The target is the flagellar secretion chaperone FliS.

Target sequence: MLMNENGFNSYQNNQLEAKAASASPTELIVMLIDGFNDNLIKAKGHMANKRIYEKGEAINRCMNIVIGLDSAIDLQNGGEAAQNLAQLYTYIQSKLLEASSQNSIEVLDEIELLMNNLKEGWQGIS

Starting minibinder sequence: SEEEEKKRYLRYVIGKLLGEVDVFEKAGEATEDDRKKVEEIVEKVEKAKTVKELRKIVVDALRLLALLLVLRFAQ

Modelled complex:
């Protein structure tokens, strides 16, 4: 996969693949949280502008990301903290469905706060 | 046993992560290289015999998920 006449557009893809390949488990978790929050912000904007289909797509991406985080709890922590993480991710999944059903930006704000607190814990800010 | 139960759980976890990749692939069109990465992960799971090996494979699956759902999507 070295540079050749087909490789110029591949250079950007190789950079992203290298970033993913070199990321620590902690860095991967933070990337997923950041992606979750990006889609949450999109969902809030779509709700405010009554773009129901686009809101649903943004919520679905949030759901896929949090399911991935839930699946990877073993990498995030063990023991008693793992149980707390599982409860948090289950709560967030339920709240995403609630926010989407009610078109509630306030519920999305709650979810965003929870995810930001989680991110700060991973980054050592407390 | 506790170890065998953990292995079964980790195999389930890897399956869930790959399922999320497959959903994204249908929606966003995975490349042939992405499919090869999935196949490599499946092969590693089939060969893995220890909890430690399976945990490393969970990281591999998580890397692919972050790449496809976050890094490339943000571009």
């Amino acid at each position: 996969m070295l540079m050749n006449e087909n490789g110029f557009n591949s250079y950007q893809n190789n950079q992203l693949e290298a970033k993913a390949a070199s990321a620590s488990p902690t860095e991967l978790i933070v990337m997923l949280i950041d992606g979750f929050n990006d889609n949450l912000i999109k969902a809030k904007g779509h709700m405010a502008n009554k773009r129901i289909y686009e809101k649903g797509e943004a919520i679905n991406r949030c759901m896929n990301i949090v399911i991935g985080l839930d699946s990877a709890i073993d990498l995030q922590n063990g023991g008693e903290a793992a149980q707390n993480l599982a409860q948090l991710y289950t709560y967030i999944q339920s709240k995403l469905l609630e926010a989407s059903s009610q078109n509630s930006i306030e519920v999305l704000d709650e979810i965003e706060l929870l995810m930001n607190n989680l991110k700060e814990g991973w980054q050592g800010i407390s | 046993s506790e170890e065998e139960e953990k292995k079964r759980y980790l195999r389930y976890v890897i399956g869930k992560l790959l399922g999320e990749v497959d959903v994204f692939e249908k929606a966003g069109e995975a490349t042939e290289d992405d499919r090869k990465k999935v196949e490599e992960i499946v092969e590693k799971v089939e060969k893995a015999k220890t909890v430690k090996e399976l945990r490393k494979i969970v990281v591999d699956a998580l890397r692919l998920l972050a790449l496809l759902l976050v890094l490339r999507f943000a571009q």

All structures and binding changes described here are computational predictions, not experimental observations.

## Trial 1: Lys16

The starting design is the first parent sequence, the one a variant must beat. Its Lys16, on helix 1, only grazes target Ile67 and Ser71. Is tyrosine in place of Lys16 predicted to be deleterious to binding?

Result: Yes, deleterious. The variant has no reliable modelled pose, so contacts cannot explain the loss, though a bulky ring may fit this edge poorly. Lys16 stays.

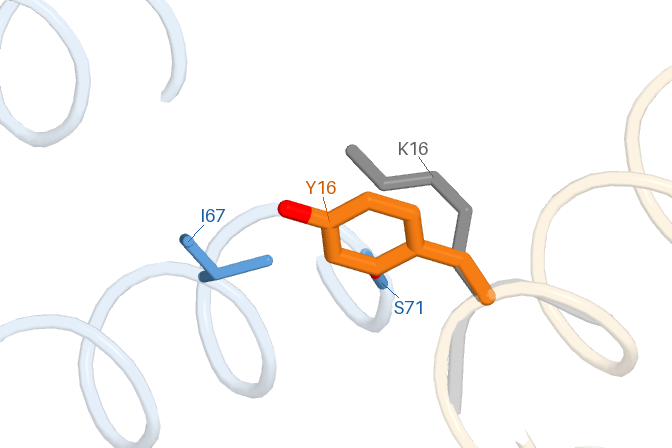
Tyrosine (orange) in place of Lys16 (gray), laid onto the parent's pose, with target Ile67 and Ser71 (blue). The close-ups each come from a single predicted structure, whose polar contacts are dashed; a bond that most other predictions lack is treated as absent in the text.

## Trial 2: Arg63

Arg63, on binder helix 3, hydrogen-bonds to the backbone of target Ala20, Ala21 and Ala23 and rests against Ala20, Ala21 and Leu28. Is predicted binding enhanced by leucine in place of Arg63?

Result: No, diminished, and the binder's placement becomes uncertain. Leucine's side chain cannot donate hydrogen bonds, which probably costs the binder an anchor. Arg63 stays.

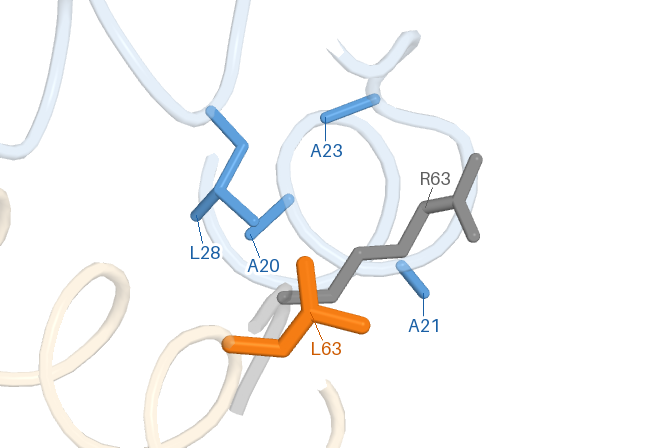
Leucine in place of Arg63, with target Ala20, Ala21, Ala23 and Leu28.

## Trial 3: Leu17

Leu17, on binder helix 1, lies against target Gly68 and Ser71. How is a variant with threonine in place of Leu17 predicted to bind compared with the parent sequence?

Result: It is predicted to bind far more weakly, with no dependable pose. Threonine is polar and branches next to the backbone, so it may unsettle the helix or sit badly against this surface. The mutation is dropped.

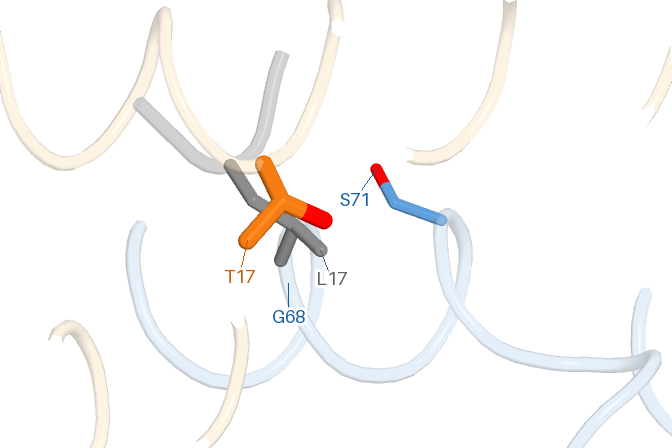
Threonine in place of Leu17, with target Gly68 and Ser71.

## Trial 4: Leu71

Leu71, on binder helix 3, touches target Lys19, Ala20 and Met31. Does arginine in place of Leu71 make this a better binder in the model?

Result: Yes, it does. Arg71 forms a salt bridge with target Glu17, and the pose shifts. Binder Val13, Lys16 and Glu20 now meet target Ile67, Asn64 and Arg61, respectively, while binder Leu17, Glu20 and Val58 leave target Ser71, Ile67 and Leu75. The gain may come from the charge pair, the new seating or both. Arg71 joins the parent sequence.

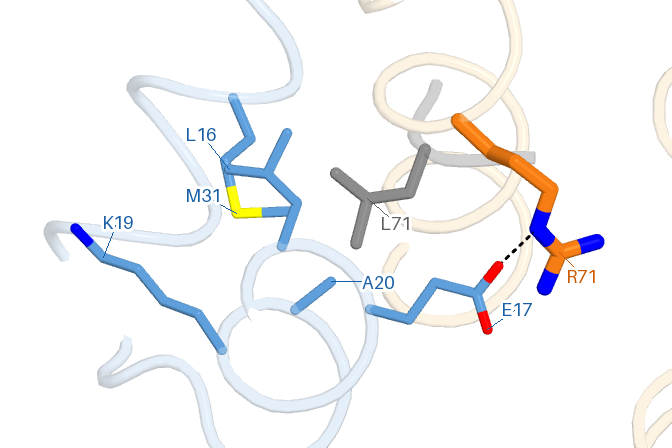
Arginine in place of Leu71, with target Leu16, Glu17, Lys19, Ala20 and Met31.

## Trial 5: Ala66

Ala66, on binder helix 3, nestles against target Met31 and Leu32. Would isoleucine in place of Ala66 be expected to disrupt binding?

Result: Yes, predicted binding is severely disrupted, and no convincing pose emerges. There is probably room for a methyl group here but not for a larger, branched side chain, even a hydrophobic one. Ala66 stays.

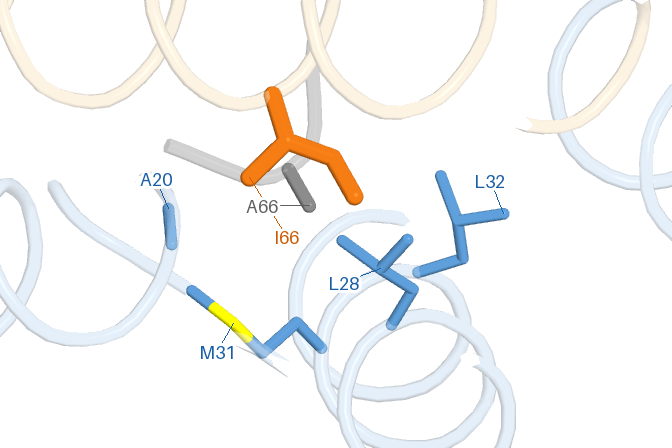
Isoleucine in place of Ala66, with target Ala20, Leu28, Met31 and Leu32.

## Trial 6: Arg63

In the current parent sequence, Arg63 hydrogen-bonds to the backbone of target Ala23 and leans on target Leu28. Does isoleucine in place of Arg63 weaken or strengthen the predicted association?

Result: It weakens it greatly, and the binder cannot be placed with confidence. Isoleucine offers nonpolar surface but neither arginine's reach nor its hydrogen bonding, the likely reason for the loss. The parent sequence is unchanged.

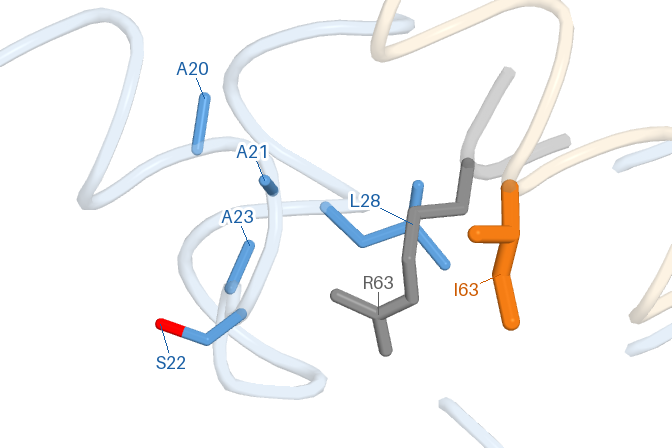
Isoleucine in place of Arg63, with target Ala20, Ala21, Ser22, Ala23 and Leu28.

## Trial 7: Asp33

Asp33, on binder helix 2, has no consistent target contact in the parent sequence, though it sits near target Glu17 in the starting design. Is serine in place of Asp33 predicted to be deleterious?

Result: No; it is advantageous. Ser33 hydrogen-bonds to target Glu17, and binder Arg63 and Leu69 pick up contacts with target Ala20 and Ile65, respectively. Binder Arg71 loses its salt bridge to Glu17. Trading a negative charge for a hydroxyl near that glutamate plausibly outweighs the loss. Ser33 is carried forward.

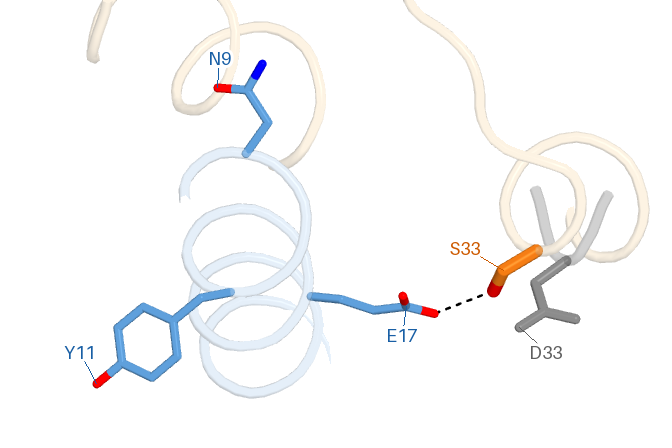
Serine in place of Asp33, with target Asn9, Tyr11 and Glu17.

## Trial 8: Arg63

Binder Arg63 now hydrogen-bonds to the backbone of target Ala20 and Ala23 and touches Ala20 and Leu28. Is computed binding enhanced by alanine in place of Arg63?

Result: No, sharply diminished, with no trustworthy pose. Alanine is unlikely to clash, so the problem it shares with leucine and isoleucine appears to be the absence of arginine's long, hydrogen-bonding side chain. Arg63 is kept.

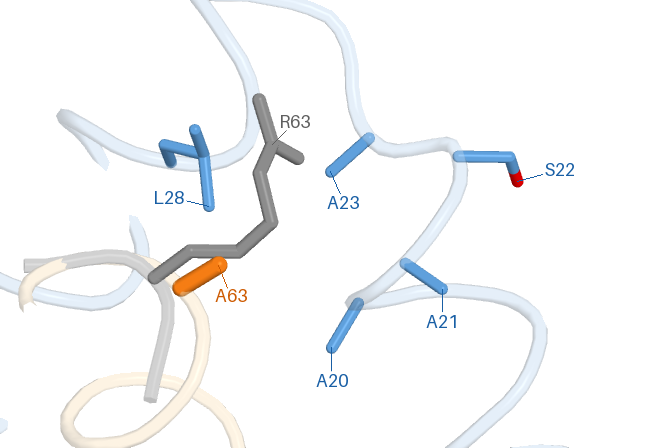
Alanine in place of Arg63, with target Ala20, Ala21, Ser22, Ala23 and Leu28.

## Trial 9: Val13

Val13, on binder helix 1, makes a hydrophobic contact with target Ile67. How is a variant with glutamine in place of Val13 expected to bind compared with the parent sequence?

Result: It is expected to bind far more weakly. The pose shifts, and Gln13 lies against target Ser71 instead. Binder Lys6 gains a salt bridge to target Asp74, which binder Arg55 also touches, and binder Val58 meets target Ala72. However, binder Lys16 leaves target Asn64, Glu20 stops resting on target Arg61, and Ser33 loses its bond to target Glu17. The longer, polar side chain seems to push the binder into a poorer seat. Val13 stays.

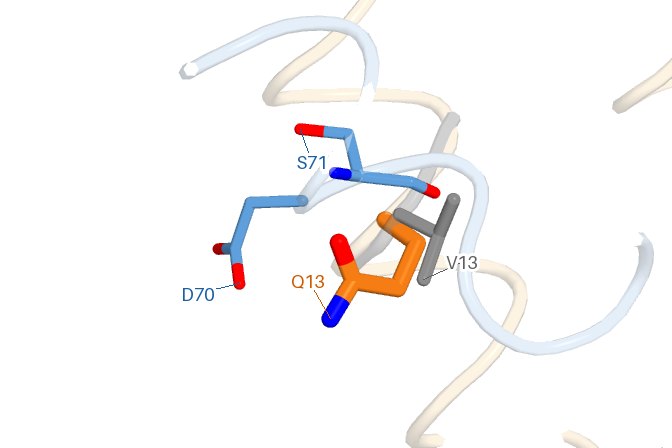
Glutamine in place of Val13, with the parent binder laid onto the new pose beside target Asp70 and Ser71.

## Trial 10: Leu67

Leu67, on binder helix 3, sits against target Leu16, Glu17 and Ala20. Does lysine in place of Leu67 make this a better binder in the model?

Result: No, a worse one. Lys67 still touches target Glu17 and Ala20 and forms a salt bridge with Glu17, but loses Leu16. Binder Lys37 gives up its own bridge to Glu17, binder Asp34 comes near that like charge, and Arg63 no longer rests on target Ala20. The new bridge apparently just replaces an existing one, at the cost of hydrophobic contact. Leu67 stays.

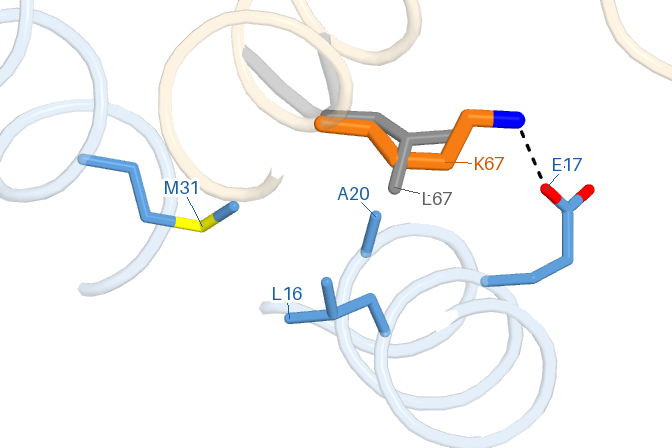
Lysine in place of Leu67, with target Leu16, Glu17, Ala20 and Met31.

## Trial 11: Leu62

Leu62, on binder helix 3, fits against target Leu32 and Gly68. Would methionine in place of Leu62 be expected to disrupt binding?

Result: Yes, predicted binding is badly disrupted. Met62 keeps those partners and also reaches target Leu69 and Ala72, so the contacts do not explain the loss. Perhaps flexible methionine fills the space less snugly than leucine. The mutation is dropped.

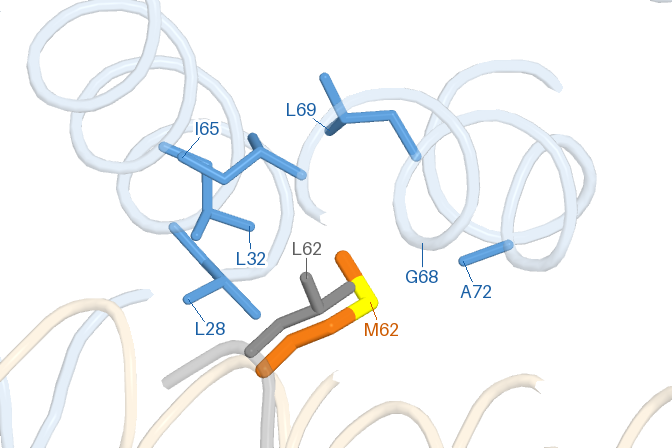
Methionine in place of Leu62, with target Leu28, Leu32, Ile65, Gly68, Leu69 and Ala72.

## Trial 12: Leu67

Binder Leu67 still spans target Leu16, Glu17 and Ala20. Does methionine in place of Leu67 weaken or strengthen the modelled association?

Result: It weakens it. Met67 retains only target Ala20, and binder Arg63 stops resting against that alanine. Together with the lysine variant, this suggests that leucine's branched shape covers the patch better than an unbranched chain. Leu67 is kept.

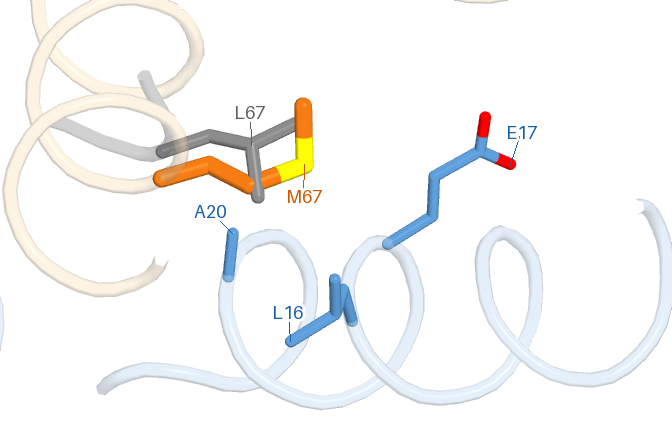
Methionine in place of Leu67, with target Leu16, Glu17 and Ala20.

## Trial 13: Phe73

In the parent sequence, Phe73 lies near the end of helix 3, against target Asp38 and Lys42. Is arginine in place of Phe73 predicted to be deleterious?

Result: No; it is highly advantageous. Arg73 lies along target Asp34 and forms a salt bridge with Asp38. A positive side chain probably complements these acidic residues much better than a nonpolar ring. Arg73 joins Ser33 and Arg71 in the parent sequence.

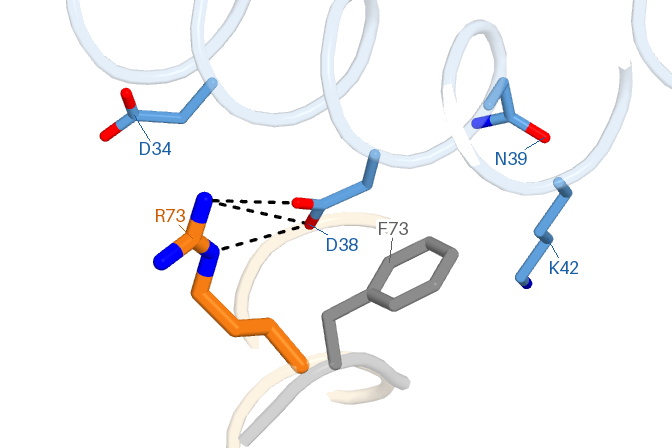
Arginine in place of Phe73, with target Asp34, Asp38, Asn39 and Lys42.

## Trial 14: Glu20

Glu20, on binder helix 1, rests against target Arg61 and Asn64, with a salt bridge to the former and a hydrogen bond to the latter. Is predicted binding enhanced by serine in place of Glu20?

Result: No, greatly diminished. Ser20 keeps only the hydrogen bond to target Asn64. Binder Lys16 gains a backbone hydrogen bond with Asn64, and Arg73 settles against target Asp38, but neither seems to make up for losing the charge pair with Arg61. Glu20 stays.

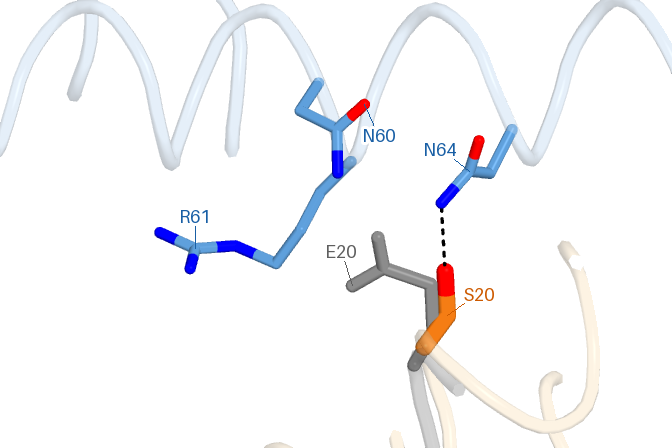
Serine in place of Glu20, with target Asn60, Arg61 and Asn64.

## Trial 15: Phe24

Phe24, on binder helix 1, only brushes target Arg61. How is a variant with alanine in place of Phe24 predicted to bind compared with the parent sequence?

Result: It is predicted to bind about as well. Ala24 makes no lasting contact. Binder Val58 and Leu69 meet target Ser71 and Leu32, respectively, while binder Asp34 nears the like charge of target Glu17 and Glu20 sits less closely on target Asn64. The ring appears to contribute little. With no gain, the parent sequence stands.

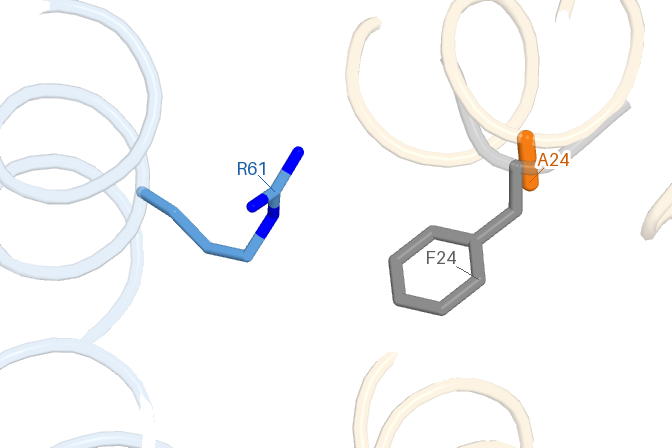
Alanine in place of Phe24, with target Arg61.

## Trial 16: Val23

Val23, also on binder helix 1, has only a glancing contact with target Arg61. Does alanine in place of Val23 make this a better binder in the model?

Result: No, it is essentially no different. Ala23 has no persistent target contact, and the position probably lies too far toward the rim for trimming to matter. Val23 stays.

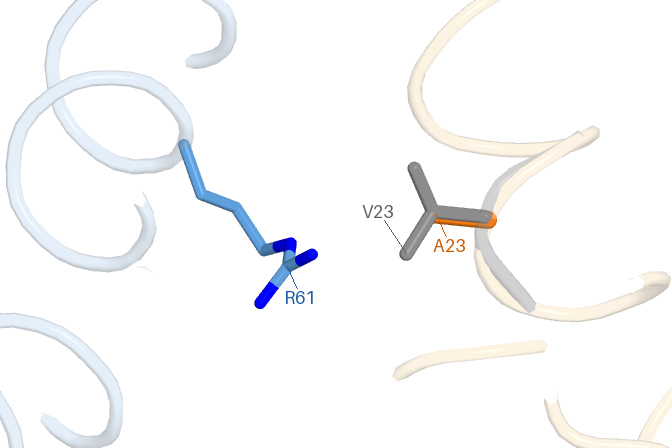
Alanine in place of Val23, with target Arg61.

## Trial 17: Glu20

Binder Glu20 pairs with target Arg61 and hydrogen-bonds to target Asn64, lying against both. Would aspartate in place of Glu20 be expected to disrupt binding?

Result: No, predicted binding looks undisturbed. Asp20 preserves all these interactions, and binder Leu17 gains contact with target Asn64. Set beside the serine variant, this suggests that negative charge matters more here than exact length. The parent sequence keeps Glu20.

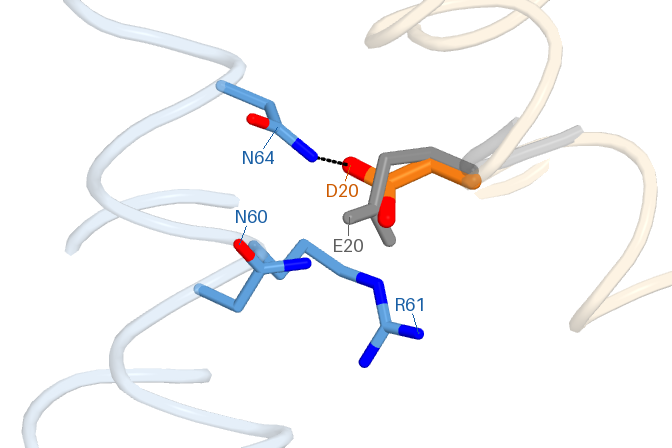
Aspartate in place of Glu20, with target Asn60, Arg61 and Asn64.

## Trial 18: Leu17

In the current parent sequence, Leu17 just skims target Asn64 and Gly68. Does glycine in place of Leu17 weaken or strengthen the predicted association?

Result: It does neither. Gly17 has no stable contact. Binder Val58 meets target Ser71, Arg73 adds a salt bridge to target Asp34, and Glu20 sits less closely on target Asn64. Leucine seems dispensable in this pose, so the earlier loss may reflect threonine itself or the starting design's different seating. The mutation is not carried forward.

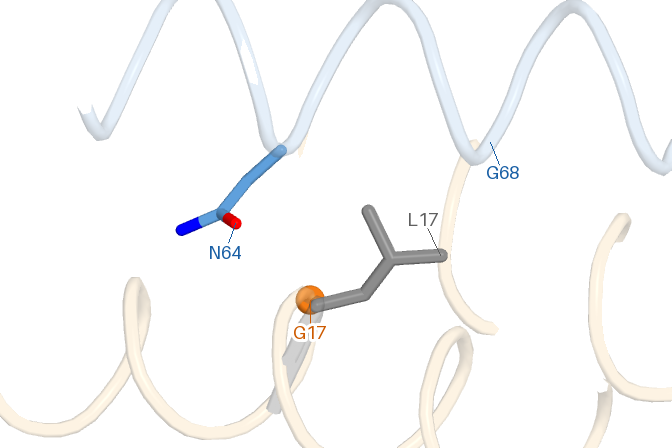
Glycine in place of Leu17, with target Asn64 and Gly68.

## The best design and what FliS wants

The best design is that of trial 13, with serine in place of Asp33, arginine in place of Leu71 and arginine in place of Phe73. It is predicted to bind far better than the starting design, and its interface is modelled with confidence.

Final sequence: SEEEEKKRYLRYVIGKLLGEVDVFEKAGEATESDRKKVEEIVEKVEKAKTVKELRKIVVDALRLLALLLVRRRAQ

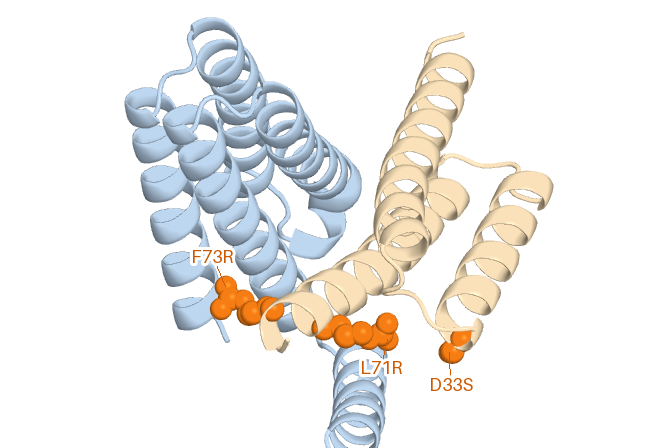
The whole final complex, with FliS pale blue, the binder pale orange and the side chains that differ from the start as orange spheres.

The predictions favor a closely fitted core on binder helix 3. It needs arginine at 63 to hydrogen-bond to the backbone of target Ala20 and Ala23, leucine at 62 against target Leu32 and Gly68, a small residue at 66 against target Met31 and Leu32, and leucine at 67 across target Leu16, Glu17 and Ala20. On helix 1, a compact, nonpolar valine at 13 suits target Ile67.

Around that core, the predictions favor partners for the target's charges: glutamate or aspartate at binder position 20 for Arg61, arginine at 73 for Asp34 and Asp38, and serine at 33, alongside binder Lys37, for Glu17. Arginine is also favored at 71, although in the final model it touches target Asn13 and Leu16 and no longer bridges to Glu17. Positions 17, 23 and 24 each tolerate trimming in the final design.

The predictions argue against nonpolar replacements for Arg63, bulk at 66, methionine at 62 or 67, lysine at 67, glutamine at 13, an acid at 33 and loss of the acid at 20. Tyrosine at 16 and threonine at 17 are also disfavored, at least in the starting design.